Side-chain changes in a minibinder against an Ancylobacter ProQ/FINO family protein

The surface covered by the binder on this ProQ/FINO family protein from Ancylobacter was largely helical and rich in arginine, with aromatic and aliphatic side chains among the charges. The binder was a 78-residue miniprotein. All structures and binding effects described here were computed from predicted complexes, and none was measured.

Target sequence: MSETAPSPVVQDPAVLERRRRAQRKRDRKRAMVVRDILAERFPRCFMPKGEPKLPLKIGIYNDIKAAAPDIGGRRLFLALRDYTTGGTYLAAMREGADRIGLDGWPDGKVSAEQAADAQRRLRGKSRRISRDNVDDQDRAA

Starting design: MKEVLKEIEEYINAYEDKAYDEYDEEMVKLLKELKEAVEKGDKEKIEKVKEDIKKLLEKMPAGATWERIAFDELFSKI

Backbone model:
Amino acid sequence: MSETAPSPVVQDPAVLERRRRAQRKRDRKRAMVVRDILAERFPRCFMPKGEPKLPLKIGIYNDIKAAAPDIGGRRLFLALRDYTTGGTYLAAMREGADRIGLDGWPDGKVSAEQAADAQRRLRGKSRRISRDNVDDQDRAA
Amino acid sequence: MKEVLKEIEEYINAYEDKAYDEYDEEMVKLLKELKEAVEKGDKEKIEKVKEDIKKLLEKMPAGATWERIAFDELFSKI
Repeated sequence: MSETAPSPVVQDPAVLERRRRAQRKRDRKRAMVVRDILAERFPRCFMPKGEPKLPLKIGIYNDIKAAAPDIGGRRLFLALRDYTTGGTYLAAMREGADRIGLDGWPDGKVSAEQAADAQRRLRGKSRRISRDNVDDQDRAA
Repeated sequence: MKEVLKEIEEYINAYEDKAYDEYDEEMVKLLKELKEAVEKGDKEKIEKVKEDIKKLLEKMPAGATWERIAFDELFSKI
């Protein structure tokens, strides 16, 4: 079974990892394009990268689809995931903080459970960065 | 059909890129199972995995509530 022809480039683990990194970079770029659109069109709700964020209204996805139907649900999903997993957003998810709608008005609050999740995600982000650094050093080729 | 598989793959990549907790890691696993089931046309497996994803989203904090709506849209295509 293992005596097959030389592995295609796609099956080489190092090549697959390089392709994944390149795809993630392209995906982040595509997500940022949409995030920039959201910050320009809804500046009271969406902040540019690196700036302090506000928690989003729970129904924000449907509100955006109604107000900006040209974006498309798939692109919107990817942009919102990128936005809400960022460190400045997770830091804003404090218990009792207002959630903000597209118009900049408060609509809902961050629960204790939601704030605890944001803290878990911040810790997980730190652990993943540490693991990636160690793994890169161990693999030093 | 190819468009749906491409969409699932994009979601897999997004969750893998920022898998910060065990819920994100489980979502990657379930989305990969969903992709495989769709590729095979395994209707029973598709429905099982859809249900597993819905259960996972119910356990995830409210920051995932918009994800529920987006996944309902994806599931309607499968």

Each step changed the incumbent, the best design up to that point, and was judged against it.

With E3Q+K6E+M60S+A70W, the first step, predicted binding ended up far worse. Binder Trp70 reached target Gly73 and Arg74 in addition to the Tyr61 and Phe77 that alanine had touched. However, Gln3 gave up a salt bridge to target Arg74, neither Glu6 nor Ser60 made steady contact, and the binder lost its backbone hydrogen bonds to target Arg128. The bulky indole may have disturbed the fit, although no change was isolated.

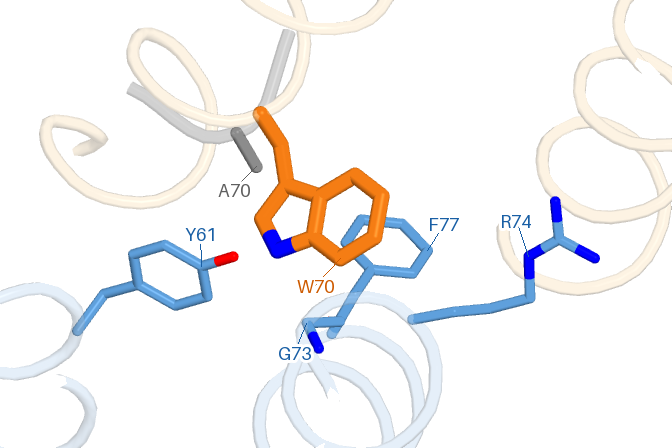
A70W is shown with target Tyr61, Gly73, Arg74 and Phe77, the old side chain in gray, the new in orange and the target residues in blue. Here and below, any dashes link polar atoms that lie close in one sampled model; a bond that most other predictions lack is treated as absent in the text.

With K6E+D21T+P61I+A62G included, the binder was expected to outbind the starting design, and it became the incumbent. Binder Glu6 this time formed a salt bridge with target Arg74. Thr21 lay against target Arg120 and Arg121, giving up aspartate's salt bridge but also its closeness to the like-charged target Asp117. Binder Ile61 took over the contact with target Gln114 that was lost at position 62. Relief of charge repulsion may have helped, but the gain belonged to all four changes together.

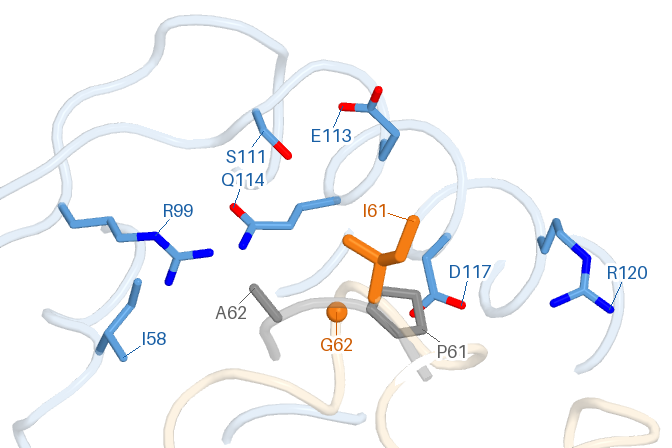
P61I and A62G are shown near target Glu113, Gln114, Asp117 and Arg120.

The G63E variant was modelled to bind about as tightly as the incumbent, which was kept. Where the binder's loop glycine had made no steady contact, glutamate touched target Thr84, hydrogen-bonded to Tyr89 and paired with Arg99. The cost of desolvating a carboxylate, or binder Trp66's lost contact with Thr84, may have offset these additions.

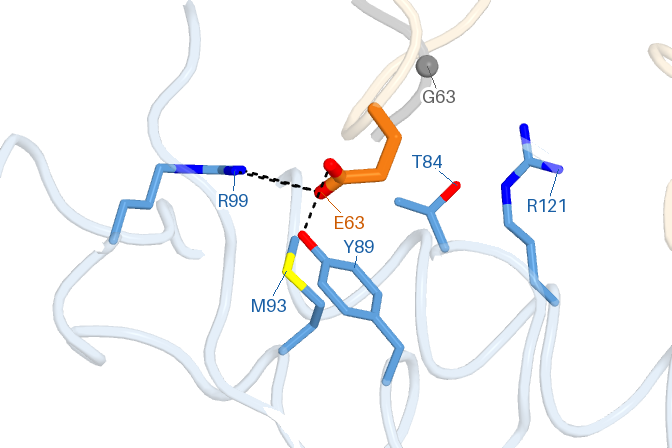
G63E is shown with target Thr84, Tyr89 and Arg99.

Next to the incumbent, the A19W variant was predicted to bind worse. Both alanine and tryptophan at this binder loop position only grazed target Arg128, so the larger side chain found no new partner. The contacts did not explain the decline.

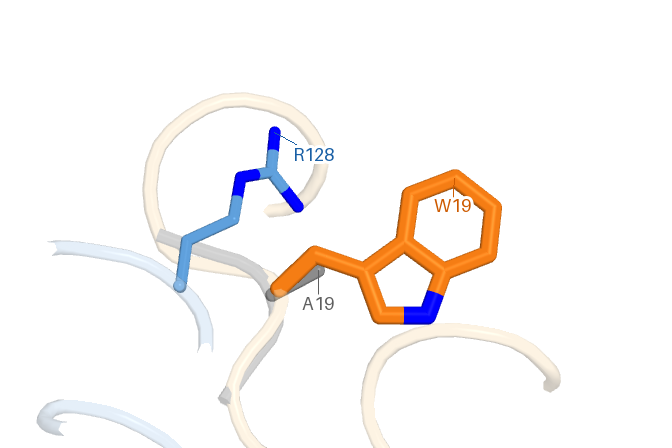
A19W is shown beside target Arg128.

In the computed complex, E3L+E6T+E7D+E10D bound about as favorably as the incumbent and was not adopted. In the binder's first helix, Leu3 made no steady contact and Thr6 lost the salt bridge to target Arg74, but Asp7 gained one. Asp10 kept its own while approaching the like-charged target Asp27. The flexible arginine seemed able to accept acidic partners from several positions.

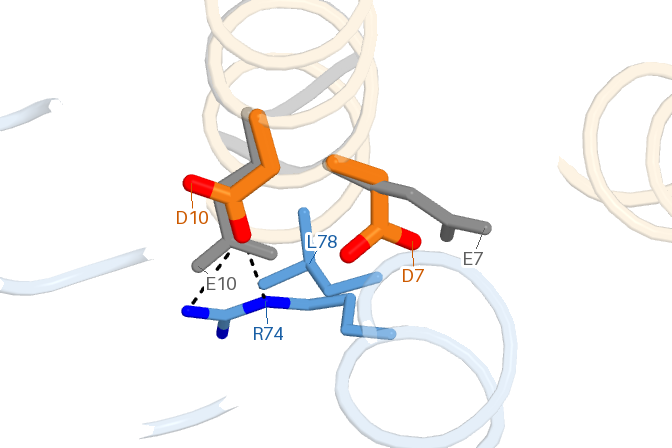
E10D and E7D are shown with target Arg74 and Leu78.

As for E73Q, predicted binding stayed about where it had been. In the binder's fourth helix, glutamine replaced the salt bridge to target Lys65 with a hydrogen bond and still rested on target Tyr61, though without hydrogen-bonding to it. A neutral polar group apparently sufficed, but the incumbent kept its glutamate.

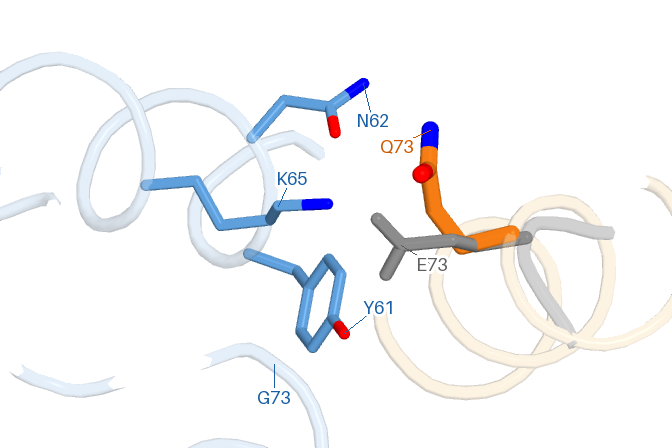
E73Q is shown with target Tyr61 and Lys65.

A binder carrying Y11V+A14W+E16Y+W66I was expected to fall far short of the incumbent. No reliable binding arrangement emerged, so the new contacts could not be described. In the incumbent, binder Tyr11 had rested on target Phe77, Ala14 had skimmed Leu78 and Arg81, and the Glu16 backbone had bonded to Arg128. Binder Trp66 had spanned target Tyr61, Phe77, Leu80, Arg81 and Thr84. Losing two aromatic contacts while enlarging position 14 was a plausible cause.

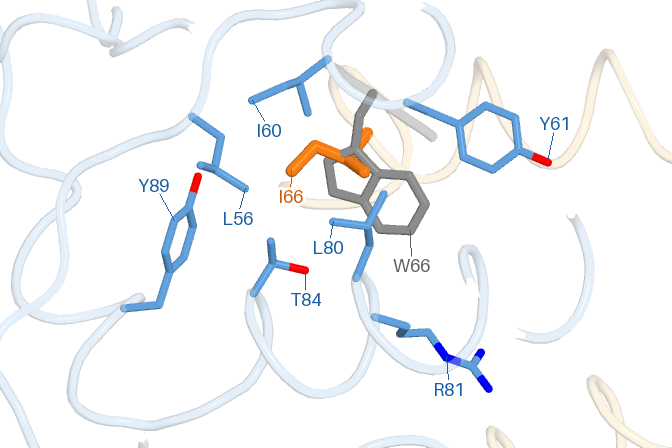
W66I is shown with target Tyr61, Leu80, Arg81 and Thr84.

The complex formed by Y20H+Y23D+G63W+W66S was predicted to be far less tight than the incumbent's. Binder His20 lost tyrosine's contact with target Arg121 and its hydrogen bond to Lys125, while Asp23 had no steady partner. Ser66 retained only target Tyr61. Binder Trp63 reached target Leu80, but this apparently could not compensate for the combined losses.

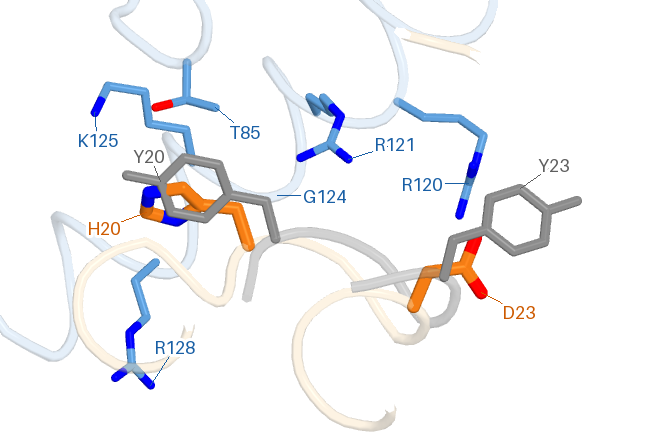
Y20H and Y23D are shown with target Arg120, Arg121, Gly124 and Lys125.

Compared with the incumbent, the Y15S variant bound far worse in the prediction. The tyrosine, in the binder's first helix, had lain against target Phe77 and Arg81, whereas serine merely brushed Arg81. Binder Asp24 also lost its salt bridge to that arginine. This single change suggested that the ring both covered nonpolar surface and held Arg81 in place for its acidic partner.

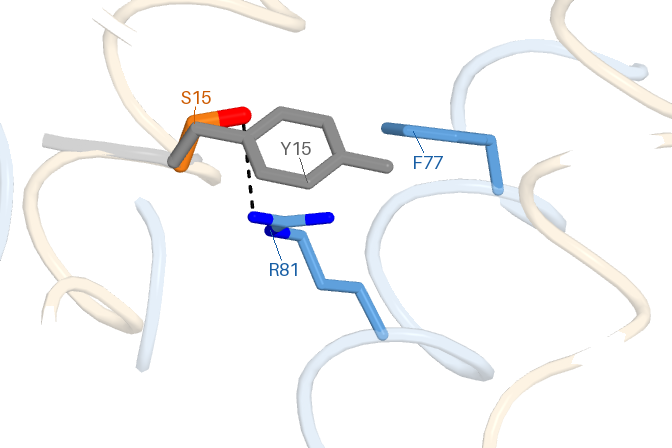
Y15S is shown with target Phe77 and Arg81.

In the model, I69A bound more favorably than the incumbent and replaced it. The isoleucine, in the binder's fourth helix, had only loosely touched target Ile58, Gly59, Tyr61 and Asn62, whereas alanine settled against Tyr61. Binder Ala14 gained contact with target Phe77 as Ala70 lost it, and binder Glu73 kept its salt bridge to target Lys65 but packed against it less. A small, helix-favoring side chain may have let the binder seat more comfortably.

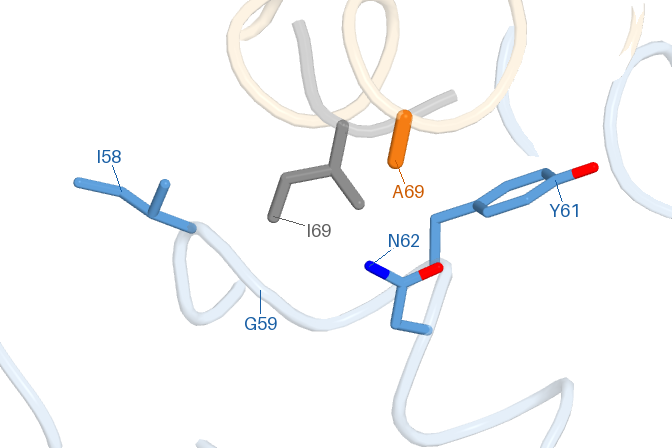
I69A is shown with target Ile58, Gly59, Tyr61 and Asn62.

With Y11L+T21D+W66Q+A69S, computed binding ended up far worse. Binder Leu11 still touched target Phe77, and Ser69 kept Tyr61 while adding a hydrogen bond to Asn62. Asp21 restored both the salt bridge to target Arg121 and the closeness to Asp117. Gln66 exchanged all of tryptophan's contacts for one hydrogen bond to the backbone of target Lys57, probably a poor trade on such a nonpolar patch.

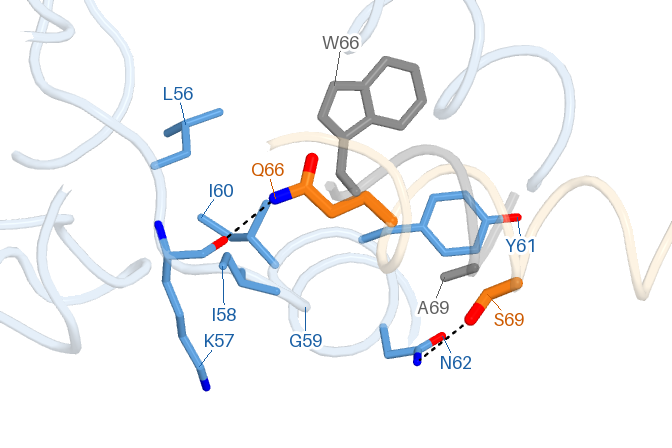
W66Q and A69S are shown with target Lys57, Tyr61 and Asn62.

With I61S+G62V+W66Q+A69S included, the binder was expected to underperform the incumbent. Binder Ser61 largely let go of target Gln114 and Asp117, although Val62 picked up Asp117. Ser69 stayed on target Tyr61, and Gln66 again held only the Lys57 backbone. The decline was smaller than in the previous step despite two shared changes, so the accompanying changes apparently mattered too.

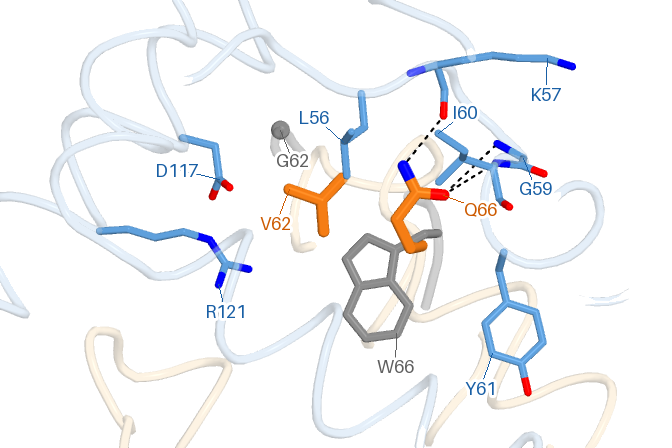
W66Q and G62V are shown with target Lys57, Tyr61 and Asp117.

The E7R variant was modelled to bind about as tightly as the incumbent and was not retained. Binder Glu7 had leaned on target Arg74 without a salt bridge, and arginine kept that contact while adding Gly73. The charge reversal was probably tolerated because this position supplied mainly packing.

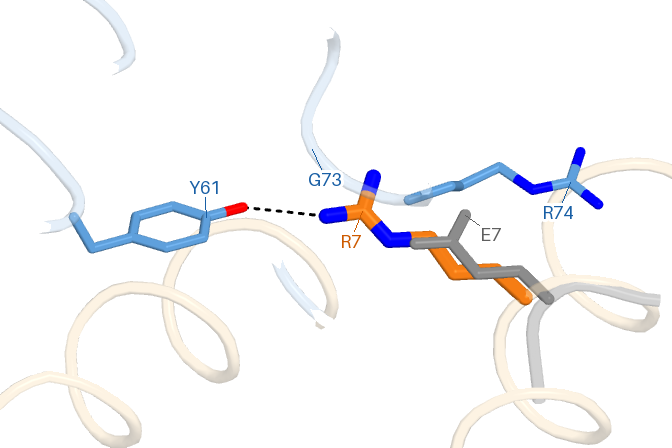
E7R is shown with target Gly73 and Arg74.

Next to the incumbent, E6D+A14H+Y20V+E73S was predicted to bind far worse. The binder shifted on the target, and its Asp6 and Ser73 made no steady contacts, forfeiting the salt bridges to target Arg74 and Lys65. Binder His14 left target Phe77 to hydrogen-bond with Arg81, while Val20 no longer reached Lys125 or Arg128. Binder Tyr15 also came away from Phe77 and Arg81, so the damage could not be traced to one site.

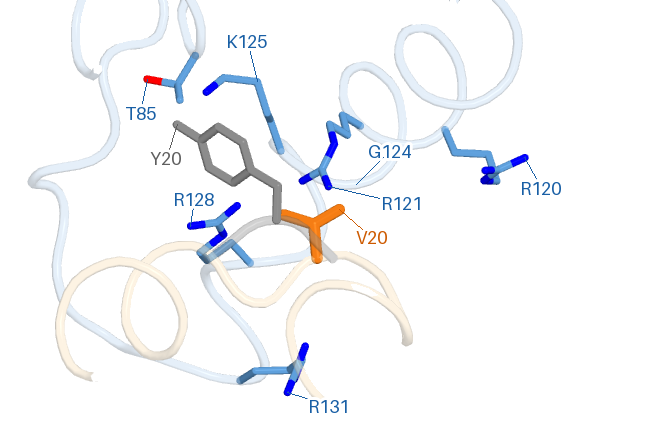
Y20V is shown with target Arg121, Gly124, Lys125 and Arg128.

In the computed complex, Y20F+I61V+G63A+A64N bound about as favorably as the incumbent, which remained in place. Binder Phe20 preserved the packing against target Arg121, Gly124, Lys125 and Arg128 without the hydrogen bond, suggesting that the ring mattered more than the hydroxyl. Binder Val61 kept target Gln114 and Asp117 and added Glu113, while Ala63 and Asn64 made little or no contact.

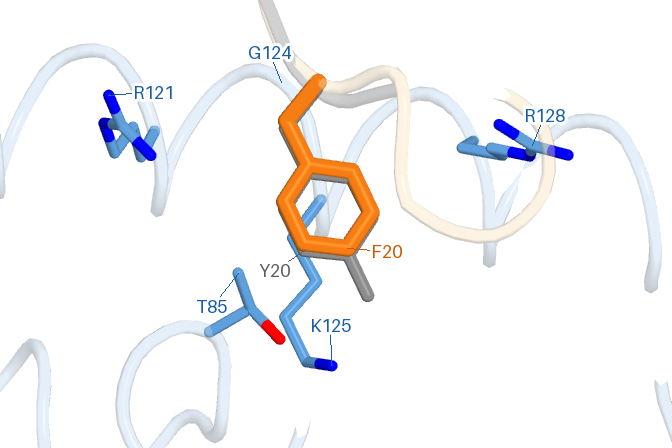
Y20F is shown with target Arg121, Gly124, Lys125 and Arg128.

As for Y11L+E16D+Y20D+G62K, predicted binding ended up far worse. Binder Leu11 stayed on target Phe77 and Lys62 touched Glu113, but the backbone hydrogen bonds from binder positions 16 and 17 to target Arg128 disappeared. Asp20 formed a salt bridge with Arg128 while losing Arg121. Within this combination, complementary charge did not appear to replace a ring lying along the basic side chains.

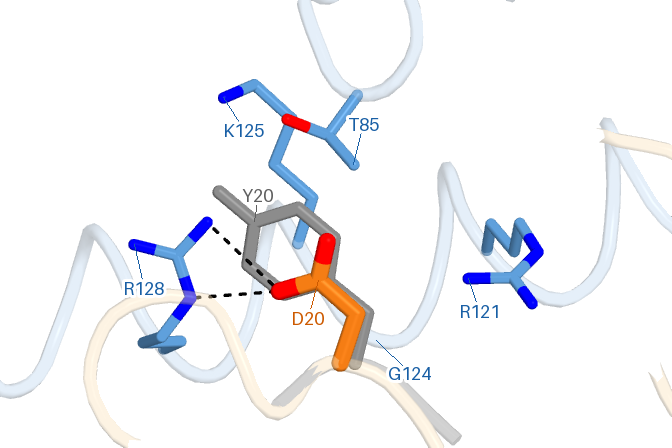
Y20D is shown with target Arg121, Gly124, Lys125 and Arg128.

A binder carrying E67Q was expected to track the incumbent closely, and the change was not kept. The salt bridge from the binder's fourth helix to target Arg81 faded to a light touch, while the binder's Gly62 backbone gained a hydrogen bond to target Asp117. The bridge may have been dispensable because binder Asp24 also paired with Arg81.

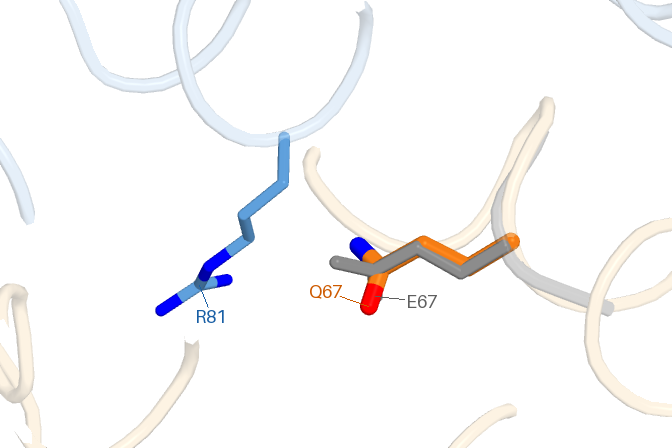
E67Q is shown beside target Arg81.

The best design overall carried K6E+D21T+P61I+A62G and I69A. Its predicted interface was confident, and its computed binding was far better than that of the starting design.

Final design: MKEVLEEIEEYINAYEDKAYTEYDEEMVKLLKELKEAVEKGDKEKIEKVKEDIKKLLEKMIGGATWERAAFDELFSKI

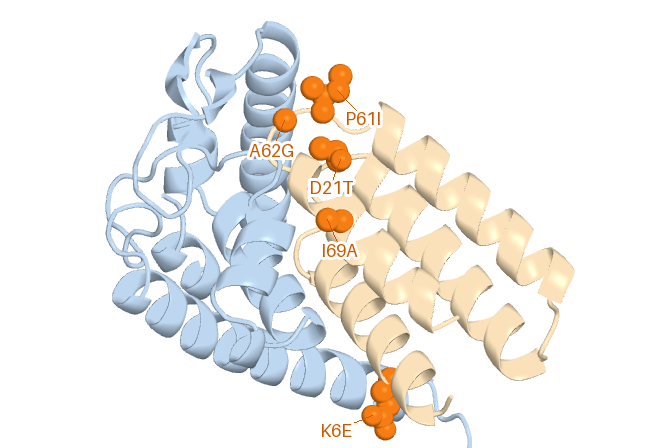
The whole final complex is shown with the target in pale blue, the binder in pale orange and the side chains that differ from the start as orange spheres.

Taken together, the predictions favored aromatic side chains at three binder positions. The clearest case was Tyr15, against target Phe77 and Arg81. Trp66 covered the patch around target Tyr61, Phe77 and Leu80, and tyrosine or phenylalanine at position 20 lay along target Arg121 to Arg128, although the evidence for these two came from combined changes. Beside target Tyr61, alanine was preferred to isoleucine at binder position 69. The best design also had a neutral threonine at position 21, an aliphatic residue at position 61, and acidic partners for target Arg24, Arg28, Arg74 and Arg81. Individual salt bridges from binder positions 67 and 73 were dispensable, and adding one at position 63 brought no gain. The predictions argued against trading the three rings for small or polar side chains, against tryptophan at binder position 19 and, less certainly, against added bulk at positions 14 and 70.